A minibinder against a Chitinophaga helix-turn-helix transcriptional regulator

Target sequence: MSKKTPGKIWIGESCPIRQVLDRFGDKWSILIIELLSHEGKMRFSEIAHTIGDISQKMLTVTLRSLESDGLIIRQFYPEIPPRVEYELSDLGRSLVPHIQQLTNWGQEHMGKIMQNRKRFEEKQQRKP

Starting binder sequence: HLSRNEKIFYYIYRHIKAIYERNGSKMAKKVLEEMEKAMEEGAMESNLSEYALLLDEVELEAEEAAEEEAEQ

Here is the predicted structure of the unmutated complex.
Amino acid sequence: MSKKTPGKIWIGESCPIRQVLDRFGDKWSILIIELLSHEGKMRFSEIAHTIGDISQKMLTVTLRSLESDGLIIRQFYPEIPPRVEYELSDLGRSLVPHIQQLTNWGQEHMGKIMQNRKRFEEKQQRKP
Amino acid sequence: HLSRNEKIFYYIYRHIKAIYERNGSKMAKKVLEEMEKAMEEGAMESNLSEYALLLDEVELEAEEAAEEEAEQ
Repeated sequence: MSKKTPGKIWIGESCPIRQVLDRFGDKWSILIIELLSHEGKMRFSEIAHTIGDISQKMLTVTLRSLESDGLIIRQFYPEIPPRVEYELSDLGRSLVPHIQQLTNWGQEHMGKIMQNRKRFEEKQQRKP
Repeated sequence: HLSRNEKIFYYIYRHIKAIYERNGSKMAKKVLEEMEKAMEEGAMESNLSEYALLLDEVELEAEEAAEEEAEQ
């Protein structure tokens, strides 16, 4: 095992960027965090229906992963009928500004990206 | 006399059982087996939050299965 050189990024099994990608390399974790930041507390079925294209299994796995990492909190209300809701933890909420910056970049530039892709595809179809 | 938590436990059990009887869900069956063991051991209140979440999961599974069947 080699030691990190000062001032260089380590790209290895446990490096910081790989750890970020392990948590957020799928779209569902980020979508759930963003959704909860806007809605506050939501039930399992409300999250599923709002996202729309997530399977029940994927939602279950993703929520348990976020809860295990301490990014969301499961709230149980011992009433009849019982109620279980999810909300962001303080740690999960601290991530929201970073997600917002990436979303802002996307909102600003996606139109150009789509336009560039369209031009590329039209150029390929025009081959003599 | 049933405590509030025991009432919640039986509410969850009854609803998951109804779903299982309707559609044969393997997830529902597994949850029912766990809950029946908890009844036998006198441990109905130990995992109540988890059972409540499992009810939500079983209910969504049943909703999706019913939608698939109606579209066919």

All structures and binding outcomes here were computed, not measured.

1. The first variant changed binder isoleucine 12 to lysine, glutamate 50 to serine, leucine 53 to lysine and leucine 60 to alanine. On the target, Ile12 had touched Pro82, Glu50 had paired with Arg64 and Arg74, Leu53 had met Arg74 and Tyr86, and Leu60 had met Phe44, Ala48 and Gln56. Predicted affinity was far lower, and no reliable complex emerged. Losing salt bridges while adding positive charge near target arginines may have contributed.

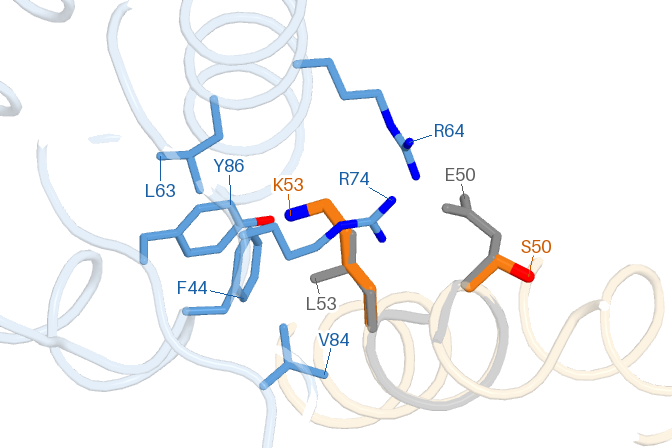
Leucine 53 to lysine and glutamate 50 to serine, overlaid on the earlier pose near target Arg64, Arg74 and Tyr86, with old side chains gray, new ones orange and target residues blue. Throughout, dashed lines are the polar contacts of just the one model drawn; the text counts only contacts that most of the models share.

2. The starting binder next had lysine 7 changed to arginine, isoleucine 8 to methionine, glutamate 57 to aspartate and glutamate 63 to leucine. Lys7 and Ile8 had rested on the target's Pro78–Pro82 loop, Glu57 on its Phe44 and Thr60, and Glu63 had hydrogen-bonded to its His49. The calculation strongly disfavored this variant. Its placement was too uncertain to suggest a cause.

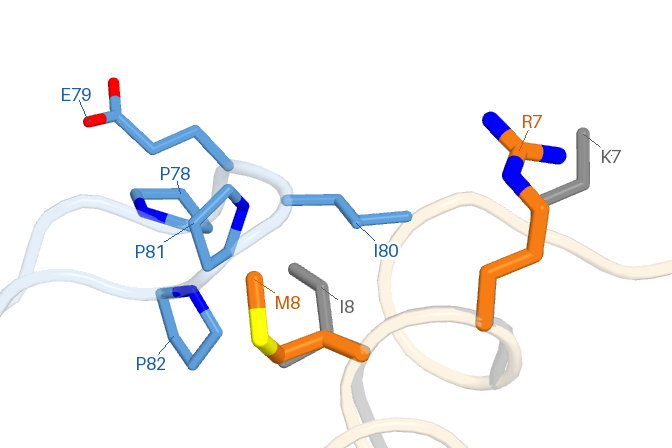
Isoleucine 8 to methionine and lysine 7 to arginine, overlaid on the earlier pose beside target Pro78–Pro82.

3. Binder arginine 4 was changed to leucine, isoleucine 12 to valine and leucine 60 to alanine. Arg4 had hydrogen-bonded to the backbone of target Pro78, Ile12 had touched its Pro82, and Leu60 its Phe44, Ala48 and Gln56. The modelled interaction got stronger, making this the best design so far. Leu4 now lay against target Ile80, while Val12 only grazed Pro82. Ala60 kept target Phe44 and Gln56, and binder Glu61 and Glu64 also reached Gln56. Added hydrophobic contact and a closer approach of the third helix could both have helped.

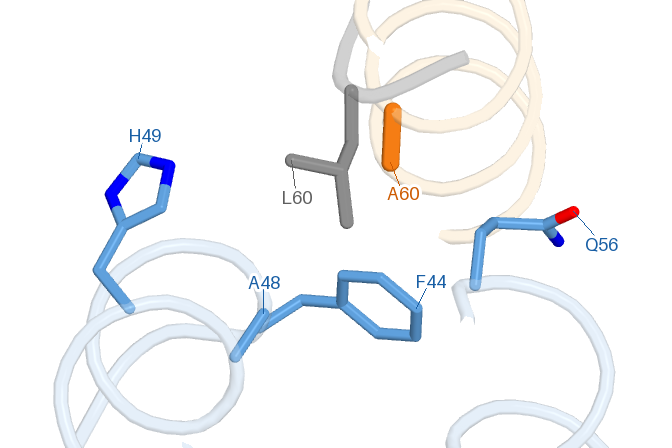
Leucine 60 to alanine near target Phe44, Ala48, His49 and Gln56.

4. On that background, glutamate 57 became isoleucine, alanine 60 glycine, and glutamates 64 and 69 alanine. Glu57 had contacted target Phe44, Thr60 and Arg64, Ala60 its Phe44 and Gln56, and Glu64 its Ser55 and Gln56; Glu69 had no lasting partner. This variant outperformed in silico, and all its mutations were carried forward. Ile57 gave up a salt bridge but covered target Phe44 and Gln56, Gly60 brushed Ser45, and neither new alanine held a contact. Binder Leu53 shifted onto target Phe44, and Ser49 hydrogen-bonded to target Arg74 through backbone. Better burial of the Phe44 ring was a plausible explanation.

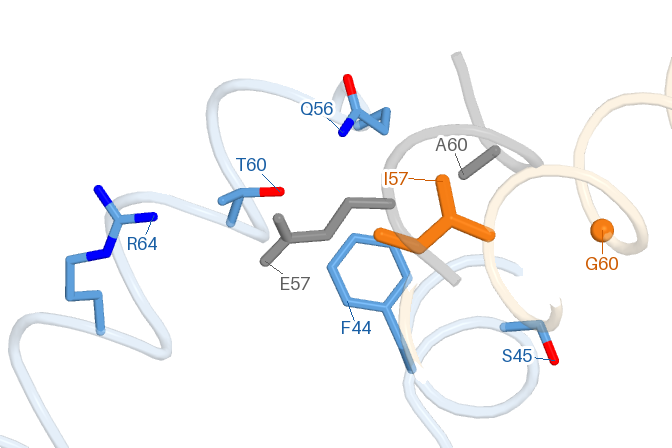
Glutamate 57 to isoleucine and alanine 60 to glycine near target Phe44, Ser45, Gln56 and Arg64.

5. The next mutations were leucine 4 to aspartate, alanine 52 to isoleucine, and both leucine 53 and glutamate 61 to phenylalanine. Their target partners had been, respectively, Ile80, Phe76 with Pro82, Phe44 with Val84, and Gln56. The variant was far inferior by the score and had no dependable binding geometry. Extra bulk at binder positions 52 and 53 may have crowded the interface.

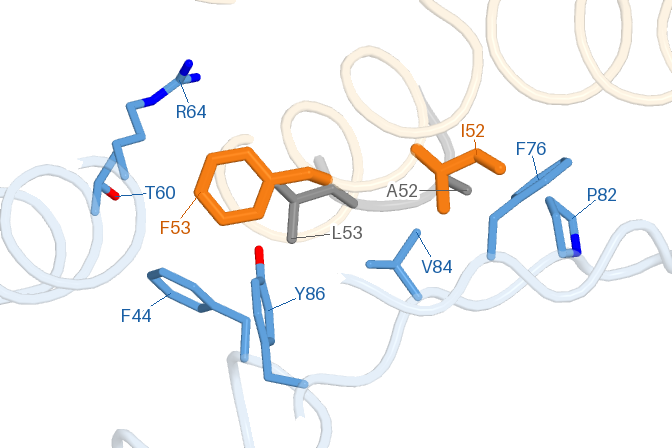
Leucine 53 to phenylalanine and alanine 52 to isoleucine near target Phe44, Phe76, Pro82 and Val84.

6. Alanine 18 went to glycine, lysine 30 to arginine and serine 49 to glutamate. Only Ser49 had engaged the target, at Arg74 and Phe76. Predicted affinity was essentially unchanged, so the mutations were not kept. Glu49 retained the Phe76 contact and replaced the backbone hydrogen bond to Arg74 with a salt bridge, perhaps an even trade.

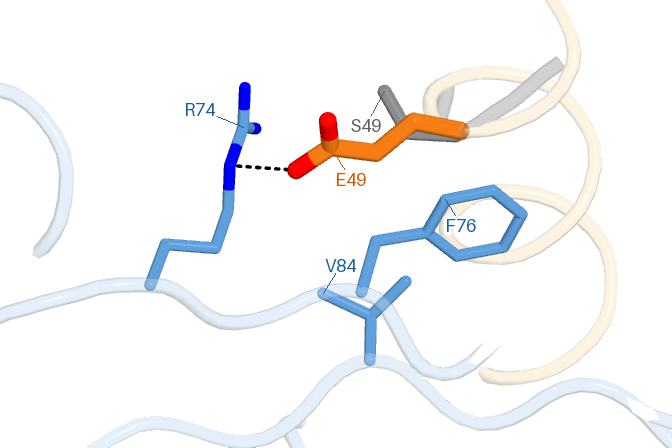
Serine 49 to glutamate beside target Arg74, Phe76 and Val84.

7. Serine 49 to glutamate was then combined with valine 58 to alanine and glutamate 61 to glutamine. Ser49 had met target Arg74 and Phe76, Glu61 its Gln56, and Val58 nothing consistently. The calculation showed no clear preference, and the best design so far stood. The salt bridge to Arg74 reappeared, again without evident benefit, while Gln61 only skimmed Gln56.

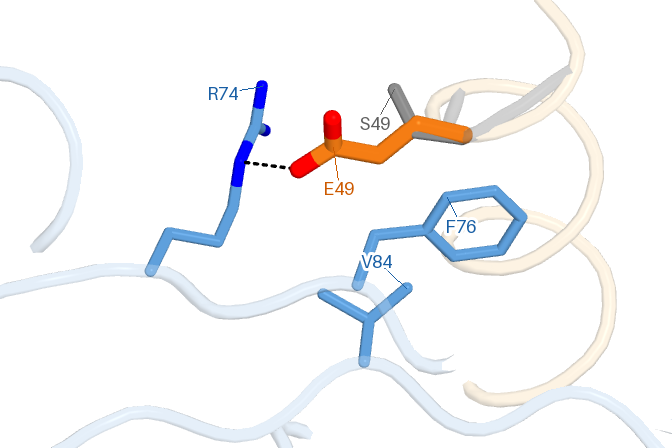
Serine 49 to glutamate near target Arg74 and Phe76.

8. Methionine 27 was changed to leucine, serine 46 to glutamate and serine 49 to methionine. Met27 had touched target Gln56 and Ser49 its Arg74 and Phe76; Ser46 had been free. The variant performed about equally in silico and was not adopted. Leu27 scarcely reached Gln56, and Met49 lay against Arg74 and Phe76, suggesting that position 49 tolerated varied chemistry.

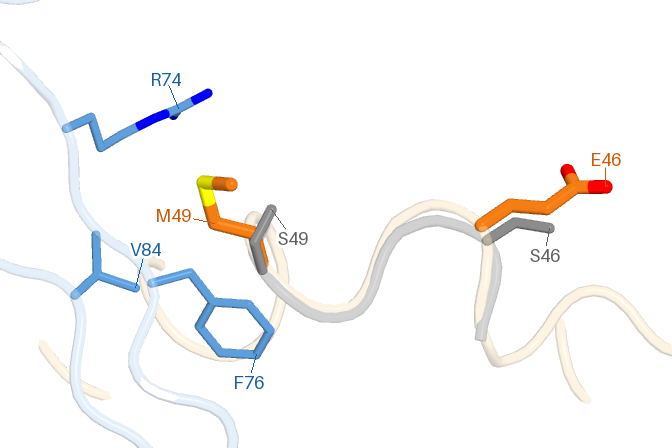
Serine 49 to methionine and serine 46 to glutamate near target Arg74 and Phe76.

9. Leucine 4 and tyrosine 11 each became phenylalanine, leucine 53 lysine and glutamate 61 arginine. Leu4 and Tyr11 had lined the target's loop, Leu53 its Phe44 and Val84, and Glu61 its Gln56. The modelled interaction got much weaker. Both phenylalanines still met the loop and Arg61 hydrogen-bonded to Gln56, but Lys53 brought positive charge into a hydrophobic patch near target Arg64, where repulsion was likely.

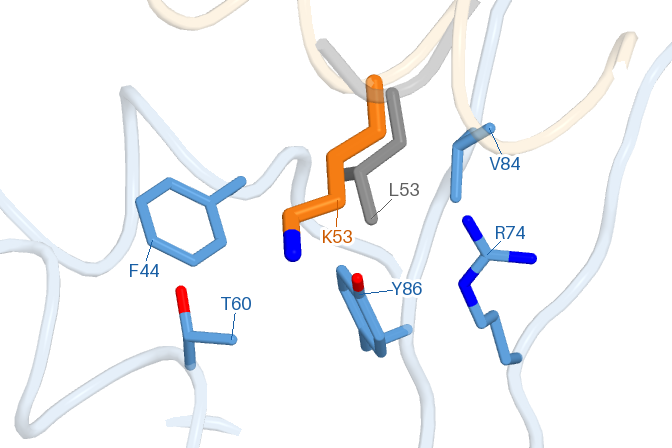
Leucine 53 to lysine among target Phe44, Arg74, Val84 and Tyr86.

10. Valine 12 went to leucine, leucine 48 to tyrosine, alanine 52 to valine and glutamate 61 to aspartate. Val12 had grazed target Pro82, Leu48 had touched its Phe76, Ala52 both, and Glu61 its Gln56. Predicted affinity was much lower. Val52 additionally reached target Arg83 and Val84, but binder Leu53 lost Val84, Ser49 lost its hydrogen bond, and Asp61 had no stable partner. The larger side chains may have wedged the surfaces apart.

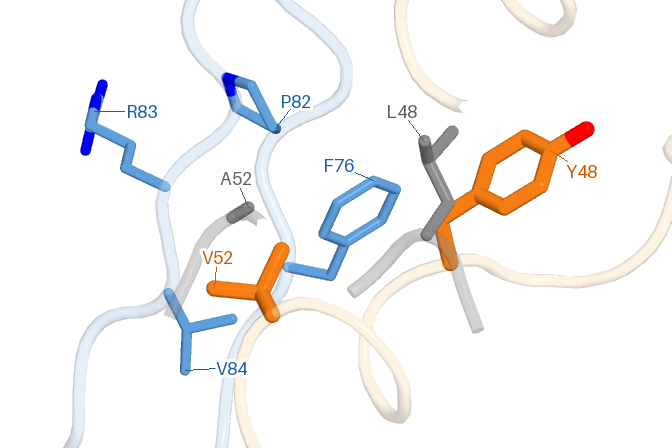
Alanine 52 to valine and leucine 48 to tyrosine near target Phe76, Pro82, Arg83 and Val84.

11. Leucine 4 became alanine, lysine 7 methionine, valine 12 serine and isoleucine 57 valine. Leu4 and Lys7 had contacted target Ile80, Val12 marginally its Pro82, and Ile57 its Phe44 and Gln56. The result was inferior by the score. Val57 and Ser12 kept similar contacts, but Ala4 lost Ile80 and Met7 hardly reached it, so poorer coverage of that hydrophobic side chain probably mattered.

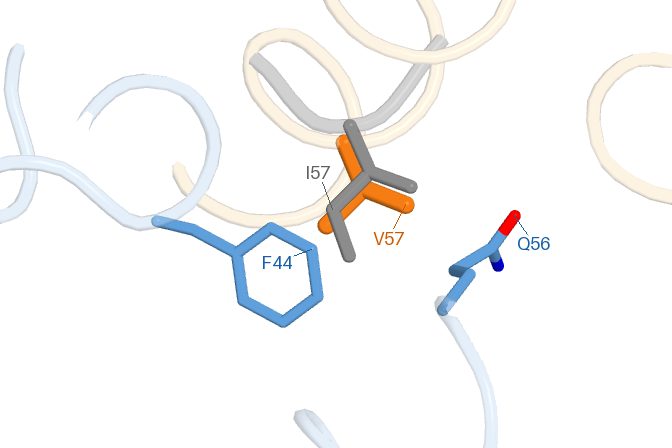
Isoleucine 57 to valine beside target Phe44 and Gln56.

12. Isoleucine 8 was changed to leucine, methionine 27 to phenylalanine, glycine 60 to serine and glutamate 61 to tyrosine. Ile8 had occupied the target's loop, Gly60 had brushed its Ser45, and the others had touched its Gln56. This variant underperformed badly in silico. Leu8 kept the same partners, and Tyr61 added packing and hydrogen bonds to the backbone of target Ile54–Gln56. Although binder Ser49 lost its hydrogen bond, the contacts did not explain so large a decline.

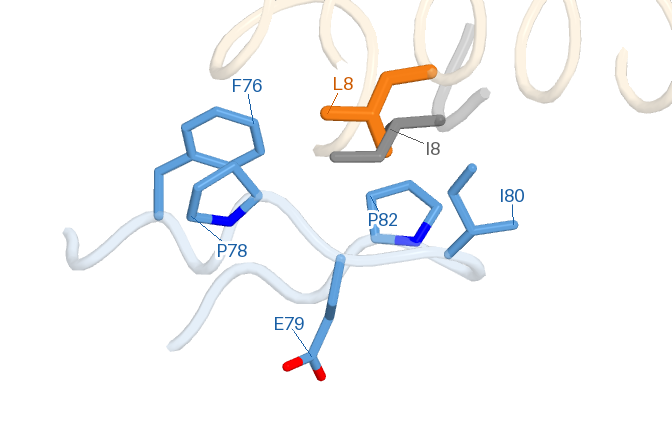
Isoleucine 8 to leucine against target Pro78, Glu79, Ile80 and Pro82.

13. Leucine 4 went to aspartate, leucine 48 to methionine and glutamate 50 to tyrosine. They had engaged target Ile80, Phe76 and Arg74, respectively. The calculation heavily disfavored the combination. Met48 kept Phe76, but Tyr50 could not form the salt bridge, and binder Asp4, Lys7 and Ile8 all lacked contact with Ile80. A carboxylate probably suited this hydrophobic loop poorly, especially near target Glu79.

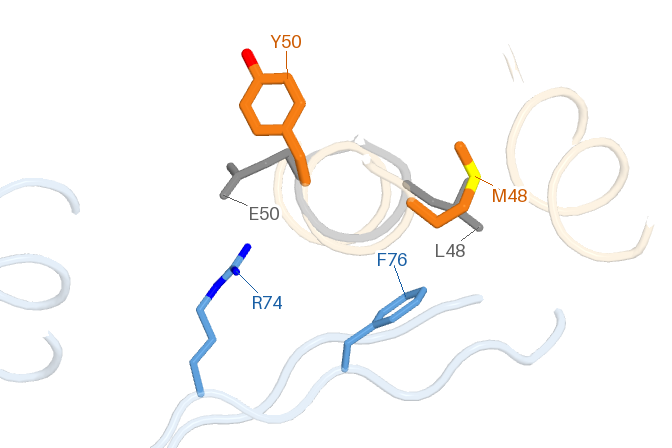
Leucine 48 to methionine and glutamate 50 to tyrosine beside target Arg74 and Phe76.

14. Isoleucine 8 became leucine, leucine 53 methionine and isoleucine 57 tyrosine. Ile8 had met the target's loop, Leu53 its Phe44 and Val84, and Ile57 its Phe44 and Gln56. The modelled interaction weakened sharply. Each replacement kept its partners, yet binder Leu4 and Lys7 lost target Ile80, and Ala52 lost target Phe76. Altered side-chain shapes may have shifted the helices.

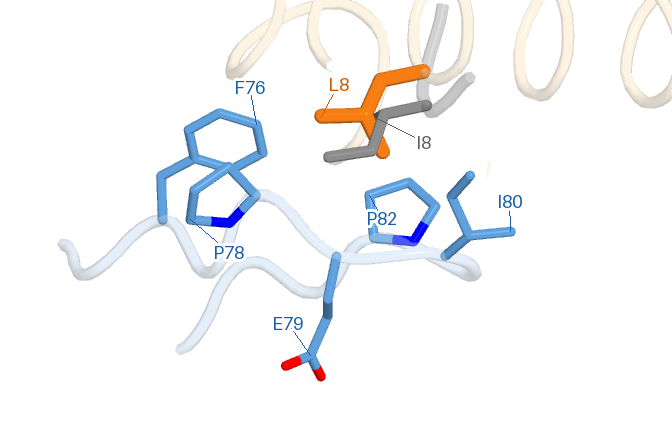
Isoleucine 8 to leucine near target Phe76, Pro78, Ile80 and Pro82.

15. Lysine 7 was changed to tyrosine, isoleucine 8 to leucine, and glutamates 50 and 61 to alanine. Lys7 and Ile8 had rested on the target's loop, Glu50 had paired with its Arg74, and Glu61 had touched its Gln56. Predicted affinity was lower. Tyr7 held target Ile80, but binder Leu4 lost it, Leu8 lost target Glu79, and both alanines lacked partners. Looser loop packing and the missing salt bridge could each have contributed.

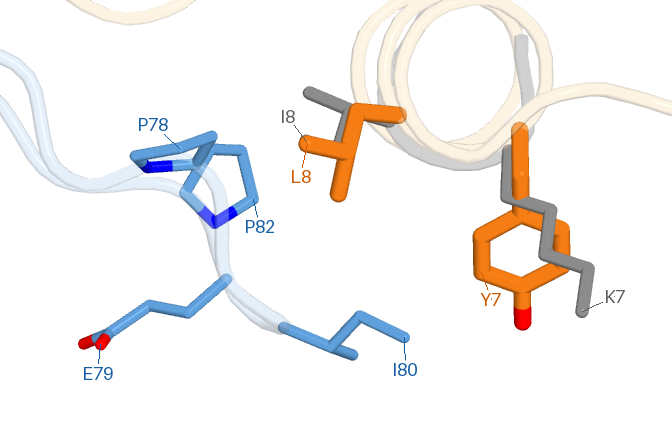
Isoleucine 8 to leucine and lysine 7 to tyrosine beside target Pro78, Glu79, Ile80 and Pro82.

16. Isoleucine 8 went to lysine, and glutamates 50 and 61 to arginine. Their target partners had been the loop, Arg74 and Gln56, respectively. The variant was greatly inferior by the score, with no trustworthy complex. Lys8 presumably put charge into a hydrophobic site, while Arg50 would have repelled Arg74.

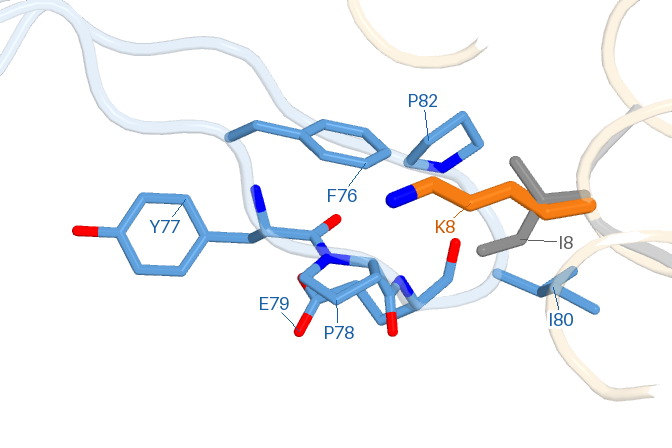
Isoleucine 8 to lysine, overlaid on the earlier pose near target Phe76–Pro82.

Variant 4 was the best overall, with a confidently modelled interface and higher predicted affinity than the start. It carried Leu4, Val12, Ile57, Gly60, Ala64 and Ala69.

Final binder sequence: HLSLNEKIFYYVYRHIKAIYERNGSKMAKKVLEEMEKAMEEGAMESNLSEYALLLDIVEGEAEAAAEEAAEQ

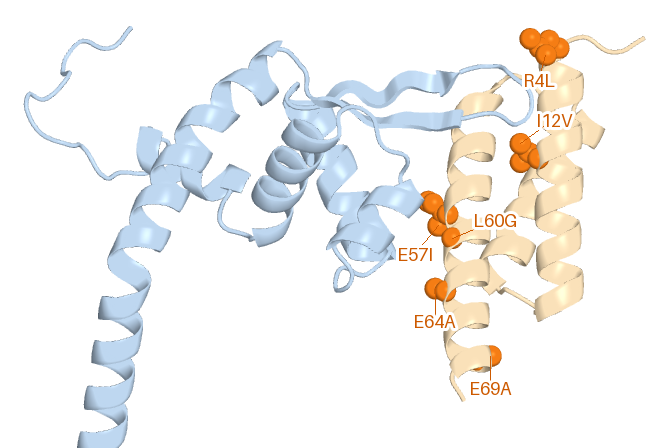
The final complex, with the target pale blue, the binder pale orange and side chains differing from the start as orange spheres.

The predictions favored covering two largely hydrophobic target regions, though grouped mutations left individual contributions uncertain. The proline-rich loop around Ile80 and Pro82 was best served by binder Leu4, Ile8 and Tyr11, supported by Lys7. The surface formed by target Phe76, Val84 and Phe44 suited aliphatic side chains: binder Leu48, a small Ala52, Leu53 and Ile57, with little bulk at position 60. Acidic binder residues Glu50 and Asp56 complemented target Arg74 and Arg43, and Asp56 also hydrogen-bonded to target Phe44 and Ser45. Binder Met27 and Glu61 flanked target Gln56, while position 49 was permissive. The calculation disfavored variants that placed charge at binder positions 4 or 8 in place of these aliphatic residues, reversed or removed the charge at 50, enlarged 52, or replaced Ile8 or Leu53 even conservatively.